# Side-chain substitutions in a minibinder against a Nocardia thioesterase

The starting design was a 64-residue minibinder modelled against a thioesterase from Nocardia, possibly a single domain of the enzyme. All structures and binding effects described here were computed, not measured.

Target sequence: MTFSVPVTVRGYELDVNGHLNQAVYHQYAEHARWEVMRAAGLVPDKIRLSGLGPVVLESTVKHLRELHLGDEVTVTCETEWGEGKVFRMRQRIIKLDGTVSAEFDVVLGLMDLTARKLVPNPTERFLELVDSGEVLGLRRGGHAAGR

Starting binder: PPRLKWIEITVRVFNPYDGDDDDDYLKGVEVTVKSDSDDEEAREYLEEVRRRVKDYYERRPRLF

Predicted complex (target, then binder):
């Protein structure tokens, strides 16, 4: 099952034409990223104690269908692990009827917050930091599943 | 706002990481916006969108 969180569009999030403000879509995507990390056990205490935190390096979103007041959507997170310093998330904002409102491709790194540098092996470091990697797809398609 | 079929927004978040990895990281946030239309009304709307998205990312802590 793909991780997802529900969101209902609120009135103060609309532009003058009654459509969800474009910048707010990024807030919905960020909310889902916080929630998937929390579900994996990467809570603020672990960030503080380890000195490591995920950071967004690049985000590309394609808007396909506008949202209106009271629309109920889900925001999905599918994480893809690789061999380099970055990992990726695909996120979608989906209406209850299955209409895809937006698609995100997000490039992230794991930052050593003291050194202010990306760690070279985020997959291995995430396996050490989280309580459960399953919600993040660790060990299912990841190259470094042996940690 | 004009009727657009799609809008694509790319945000490159400038993190404080020094460019040791041969990346040419800019200081700050870069935002580009594209759509299915190049007419003047679309360009004006997209510039407003670009500014709002840039402001959102610039107000955020760089973590997450």
């Amino acid at each position: 099952m793909t991780f997802s969180v529900p969101v209902t569009v609120r009135g103060y999030e609309l532009d003058v034409n009654g459509h969800l403000n474009q910048a707010v879509y990024h807030q919905y995507a960020e909310h889902a990223r916080w929630e998937v990390m929390r579900a994996a056990g990467l809570v603020p205490d672990k960030i503080r104690l380890s000195g490591l935190g995920p950071v967004v390096l690049e985000s590309t979103v394609k808007h396909l269908r506008e949202l209106h007041l009271g629309d109920e959507v889900t925001v999905t997170c599918e994480t893809e692990w690789g061999e380099g310093k970055v990992f990726r998330m695909r996120q979608r904002i989906i209406k209850l009827d299955g209409t895809v409102s937006a698609e995100f491709d997000v490039v992230l790194g794991l930052m050593d917050l003291t050194a202010r540098k990306l760690v070279p092996n985020p997959t291995e470091r995430f396996l050490e930091l989280v309580d459960s990697g399953e919600v993040l797809g660790l060990r299912r398609g990841g190259h470094a599943a042996g940690r | 706002p004009p009727r657009l079929k799609w809008i694509e927004i790319t945000v490159r978040v400038f993190n404080p990481y020094d460019g040791d990895d041969d990346d040419d990281y800019l200081k700050g946030v870069e935002v580009t916006v594209k759509s299915d239309s190049d007419d003047e009304e679309a360009r004006e709307y997209l510039e407003e969108v670009r500014r709002r998205v840039k402001d959102y990312y610039e107000r955020r802590p760089r973590l997450f």

The binder's first strand paired with a target strand, with Ile7, Ile9, Val11 and Val13 forming backbone hydrogen bonds to target His63, Val61, Ser59 and Leu57, respectively. Binder helix residues Val49, Val53, Tyr56 and Tyr57 lay along the target helix bearing Gln22, His26, Gln27 and Glu30. In the binder's C-terminal tail, Arg60 formed a salt bridge with target Glu30, and Phe64 rested against target Trp34 and Pro54.

## The paired strand and the helix

In round 1, Ile9→Val raised predicted affinity and gave a new running best. Valine kept the backbone hydrogen bond and packing with target Val61 but no longer reached target His63. Both side chains are β-branched and suit a strand, so the smaller may simply have fitted the space better.

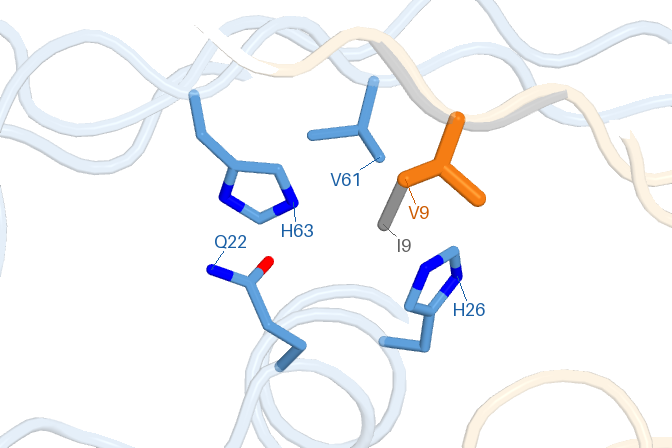
Ile9→Val near target Gln22, His26, Val61 and His63, with the old side chain gray, the new one orange and target residues blue. In every panel, a dashed line is a polar contact in that particular model; the text counts only contacts that most of the models share.

Round 2 combined Val49→Thr with Tyr56→Asp, and the modelled interface deteriorated. Thr49 only grazed target Gln22, while Asp56 gave up the tyrosine's packing on target His26 and Gln27 and its hydrogen bond to Glu30. Binder Val53 and Leu63 also lost contacts. Lost packing and a negative charge near target Glu30 were plausible, but inseparable, causes. The pair was discarded.

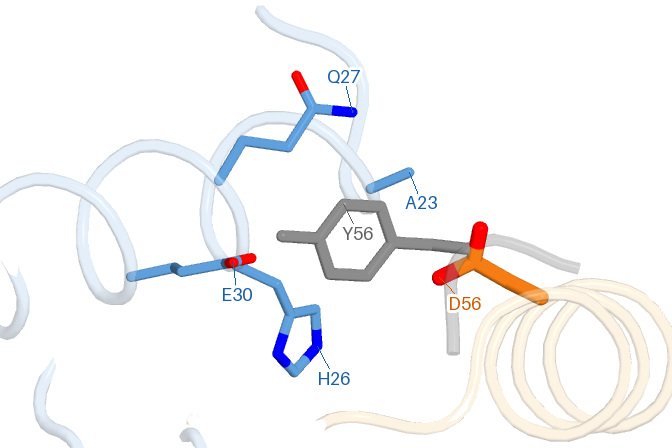
Tyr56→Asp near target Ala23, His26, Gln27 and Glu30.

With Val9→Ile and Asp22→Asn in round 3, predicted affinity fell, and neither was kept. Ile9 regained its contact with target His63, and Asn22 lost the aspartate's marginal contact with target Lys117. Given round 1, the return to isoleucine probably contributed.

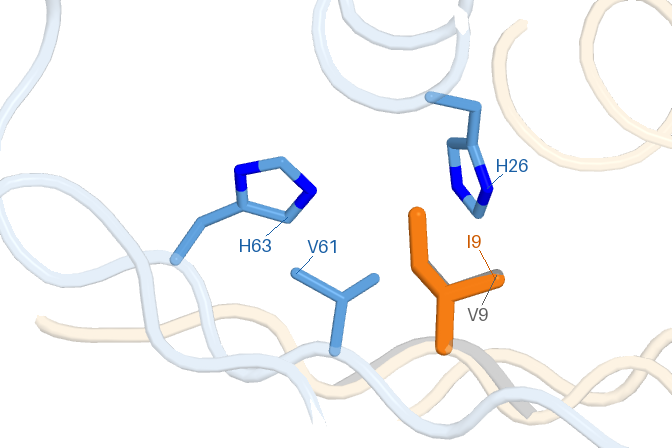
Val9→Ile near target His26, Val61 and His63.

## The tail and the strand's N-terminal end

Leu63→Ser, in round 4, was expected to enhance affinity and entered the running best. Leucine had leaned on target Gly53, whereas serine formed a backbone hydrogen bond with target Val56. Binder Arg62 gained packing on target Val55, and Phe64 lost its backbone bond to target Pro54. The smaller residue apparently let the tail settle differently along the target strand.

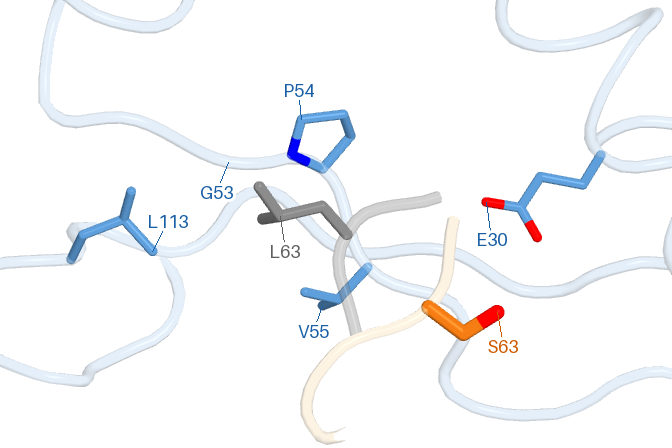
Leu63→Ser near target Glu30, Gly53, Pro54, Val55 and Leu113.

Predicted affinity held steady when round 5 introduced Arg60→Asn. The salt bridge to target Glu30 disappeared, as did binder Arg62's packing on target Val55. However, binder Ser63 and the Phe64 backbone gained hydrogen bonds to that glutamate, perhaps compensating. Arg60 was retained.

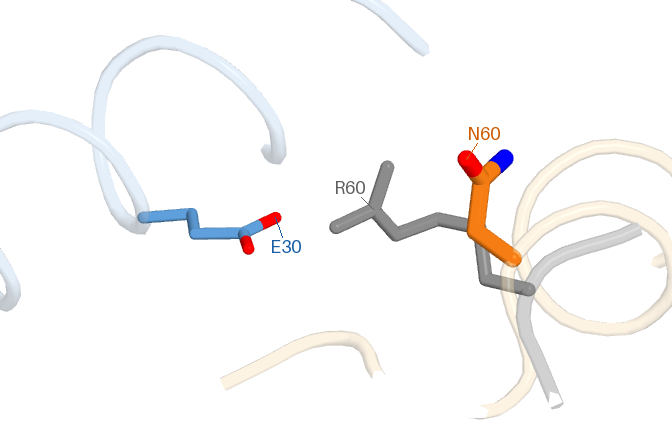
Arg60→Asn near target Glu30.

Round 6, Ile7→Val, left the modelled interface about as favorable as before. Valine preserved both the backbone bond and the packing with target His63, suggesting that isoleucine's extra carbon mattered little. Binder Tyr45 gained a hydrogen bond to target Gln22, but the substitution was not adopted.

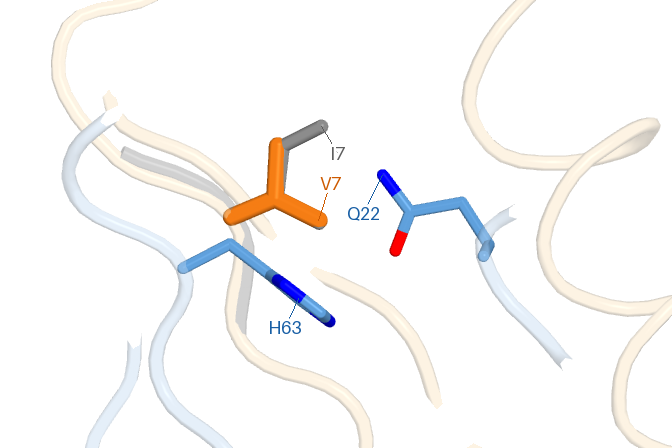
Ile7→Val near target Gln22 and His63.

## The loop after the strand and neighboring contacts

In round 7, Pro16→Asp had little effect on predicted affinity and was set aside. Proline had made no stable target contact, and aspartate merely brushed target Arg116, without forming a salt bridge. Binder Ser63 gained a hydrogen bond to target Glu30, with no evident benefit.

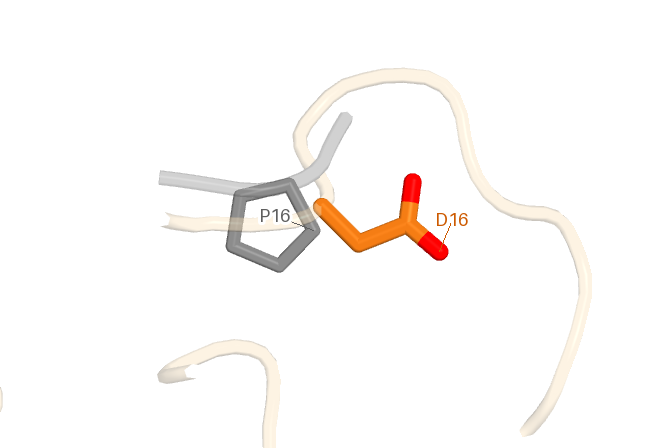
Pro16→Asp, with no target residue close enough to be drawn.

Round 8 paired Thr10→Val with Tyr17→Glu, and the modelled interface improved, making this the running best. Threonine had packed on target Glu58 and hydrogen-bonded to target Thr60, whereas valine packed on Thr60 instead. Binder position 17 made no lasting contact in either form. Further along the binder loop, Asp23 gained a salt bridge with target Arg116, Tyr25 packed on target Lys117, and Leu26 on target Leu57. A repositioned loop may have helped, but neither substitution could be credited alone.

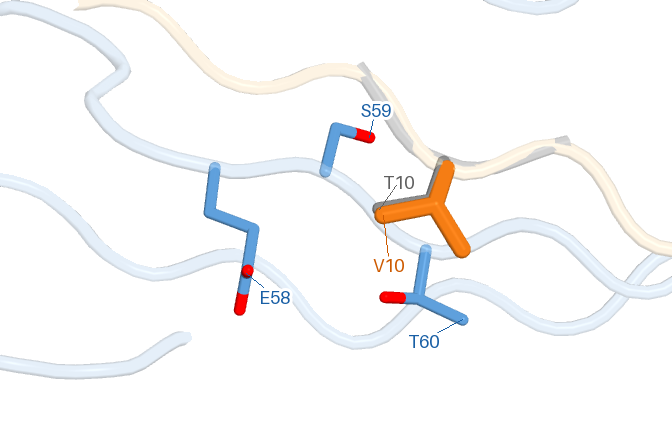
Thr10→Val near target Glu58, Ser59 and Thr60.

Tyr56→Leu and Arg62→Tyr, in round 9, were together expected to leave affinity essentially unchanged. Leu56 kept the contacts that tyrosine now made with target Ala23 and Gln27 and added His26. Tyr62 extended arginine's packing on target Met111 to Val55 and Leu113. Binder Asp24 and Val53 also gained contacts, but the loop contacts acquired in round 8 were lost, possibly offsetting the gains. The running best stood.

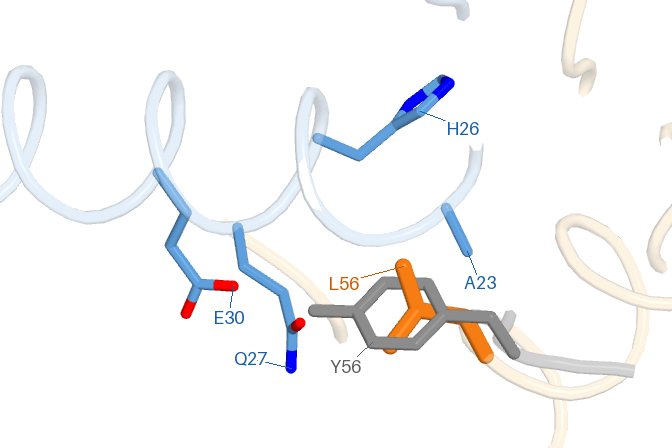
Tyr56→Leu near target Ala23, His26, Gln27 and Glu30.

Predicted affinity fell in round 10, with Trp6→Val and Asp23→Tyr. Tryptophan had skimmed target His63 and Leu64, while valine packed on target Gln22. Tyr23 traded the salt bridge with target Arg116 for packing on target Leu57 and Leu118. Binder Val53 gained packing, but Pro1, Ile7 and Tyr25 lost some. Either substitution could have been responsible, and both were dropped.

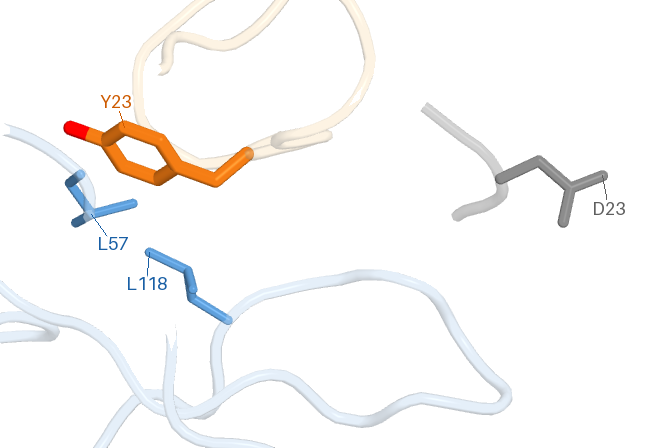
Asp23→Tyr near target Leu57 and Leu118, with the old binder laid onto the new pose.

Round 11 tested Arg3→Lys, and predicted affinity scarcely moved. Neither side chain engaged the target consistently, and the positive charge was conserved. Arg3 remained.

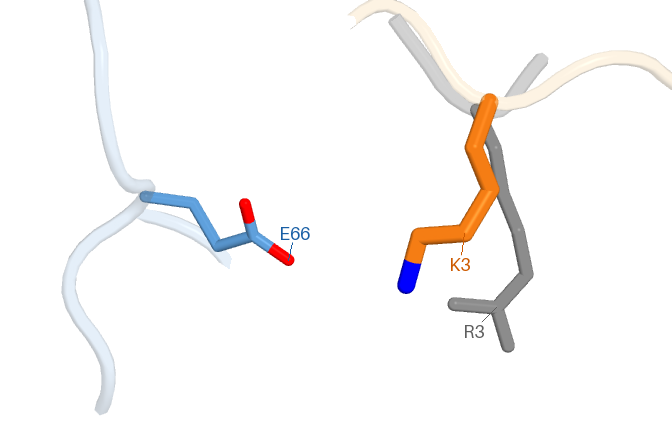
Arg3→Lys near target Glu66.

## Around target His26 and Trp34

Tyr57→Leu, in round 12, was expected to reduce affinity sharply and was rejected. Tyrosine had both packed against and hydrogen-bonded to target His26, and leucine did neither. The loop contacts from round 8 also vanished, although their loss had been tolerated in round 9. The ring and hydroxyl facing the histidine therefore seemed the likelier explanation.

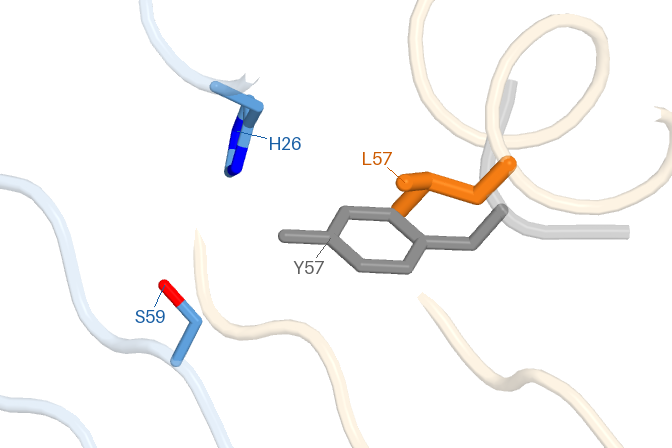
Tyr57→Leu near target His26 and Ser59.

The modelled interface deteriorated with Phe64→Lys in round 13. By this stage, phenylalanine nestled among target Arg33, Trp34, Met37, Pro54 and Leu108, with a backbone hydrogen bond to Arg33. Lysine found no stable contact, probably because a charged chain suited this largely nonpolar site poorly. Binder Ser63 also lost its backbone bond to target Val56, and Tyr25 its packing on target Lys117. Phe64 stayed.

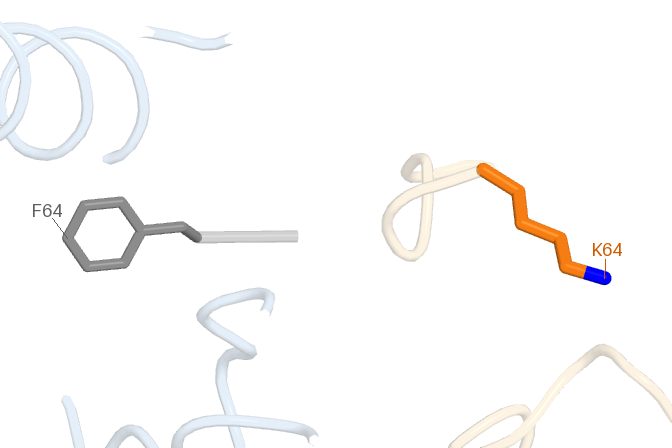
Phe64→Lys, with the old binder laid onto the new pose and no target residue close enough to be drawn.

In round 14, Val9→Tyr caused a large fall in predicted affinity and was not carried forward. Tyrosine kept the backbone bond to target Val61, packed on target His26, Val61 and His63, and hydrogen-bonded to both histidines. Meanwhile, binder Ile7, Tyr25 and Leu26 lost packing. As with isoleucine, more contacts here accompanied a poorer prediction, suggesting a confined site where bulk disturbed the wider fit.

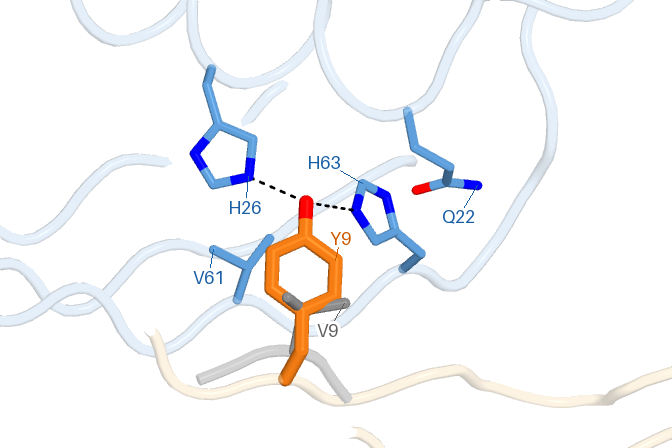
Val9→Tyr near target Gln22, His26, Val61 and His63.

## The N terminus, helix and strand surface

Round 15 combined Pro1→Gly with Tyr56→Leu, and predicted affinity stayed level. Glycine retained only a trace of proline's contact with target Asn17. Leu56 again packed on target Ala23, His26 and Gln27, and binder Val53 reached Ala23, while binder Asp23 lost its salt bridge to target Arg116. As in round 9, leucine appeared an adequate replacement for Tyr56, but the running best was unchanged.

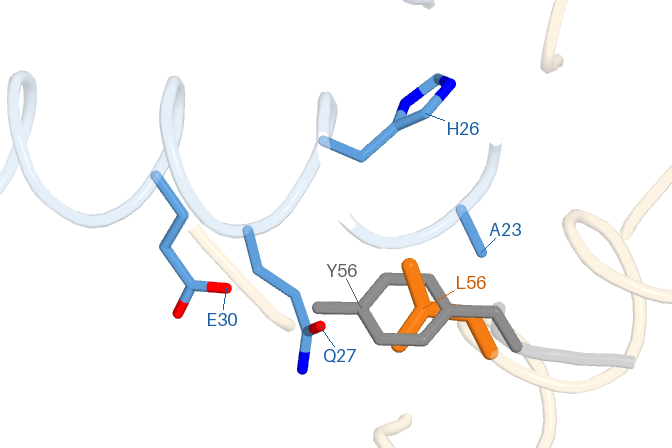
Tyr56→Leu near target Ala23, His26, Gln27 and Glu30.

Glu8→Phe, in round 16, was expected to reduce affinity and was discarded. Phenylalanine kept glutamate's packing on target Thr60 and added target Lys62, while binder Tyr25 lost packing on target Arg116 and Lys117. Removing a negative charge near target Lys62 may have been costly, though the local contacts did not explain the result.

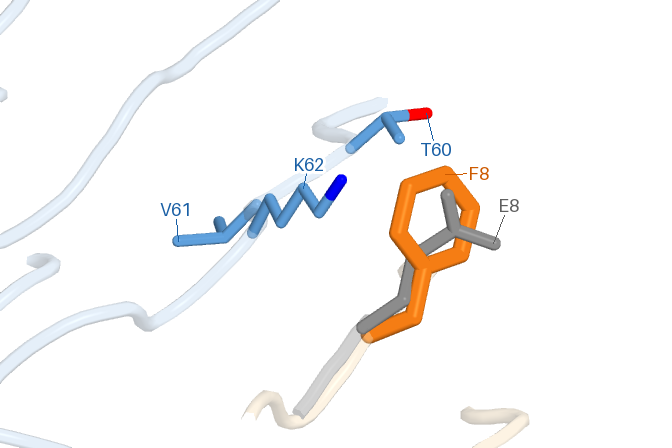
Glu8→Phe near target Thr60, Val61 and Lys62.

## What the predictions favor at this target

The best design overall came from round 8 and carried Ile9→Val, Thr10→Val, Tyr17→Glu and Leu63→Ser. Its predicted affinity was far higher than that of the starting design, and its interface was modelled with confidence.

Final binder: PPRLKWIEVVVRVFNPEDGDDDDDYLKGVEVTVKSDSDDEEAREYLEEVRRRVKDYYERRPRSF

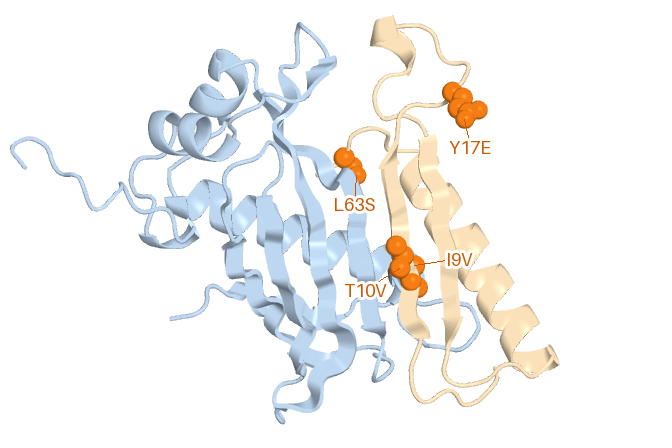
The final complex, with the target pale blue, the binder pale orange and side chains that differ from the start as orange spheres.

The predictions favored a binder strand paired with target Leu57 through His63, with a compact valine at binder position 9 and either isoleucine or valine at 7. They also favored tyrosine at binder position 57 against target His26, phenylalanine at 64 in the nonpolar site around target Trp34, and serine over leucine at 63, where the backbone met target Val56.

Binder position 56 appeared to accept tyrosine or leucine against the target helix. Val10 and Glu17 were supported only as a pair, and the salt bridges from binder Arg60 and Asp23 could each be lost without a predicted penalty.

The models argued against bulk at binder position 9, leucine at 57, lysine at 64, phenylalanine at 8, and the combinations of Thr49 with Asp56 and Val6 with Tyr23. Added contacts alone were a poor guide to predicted affinity.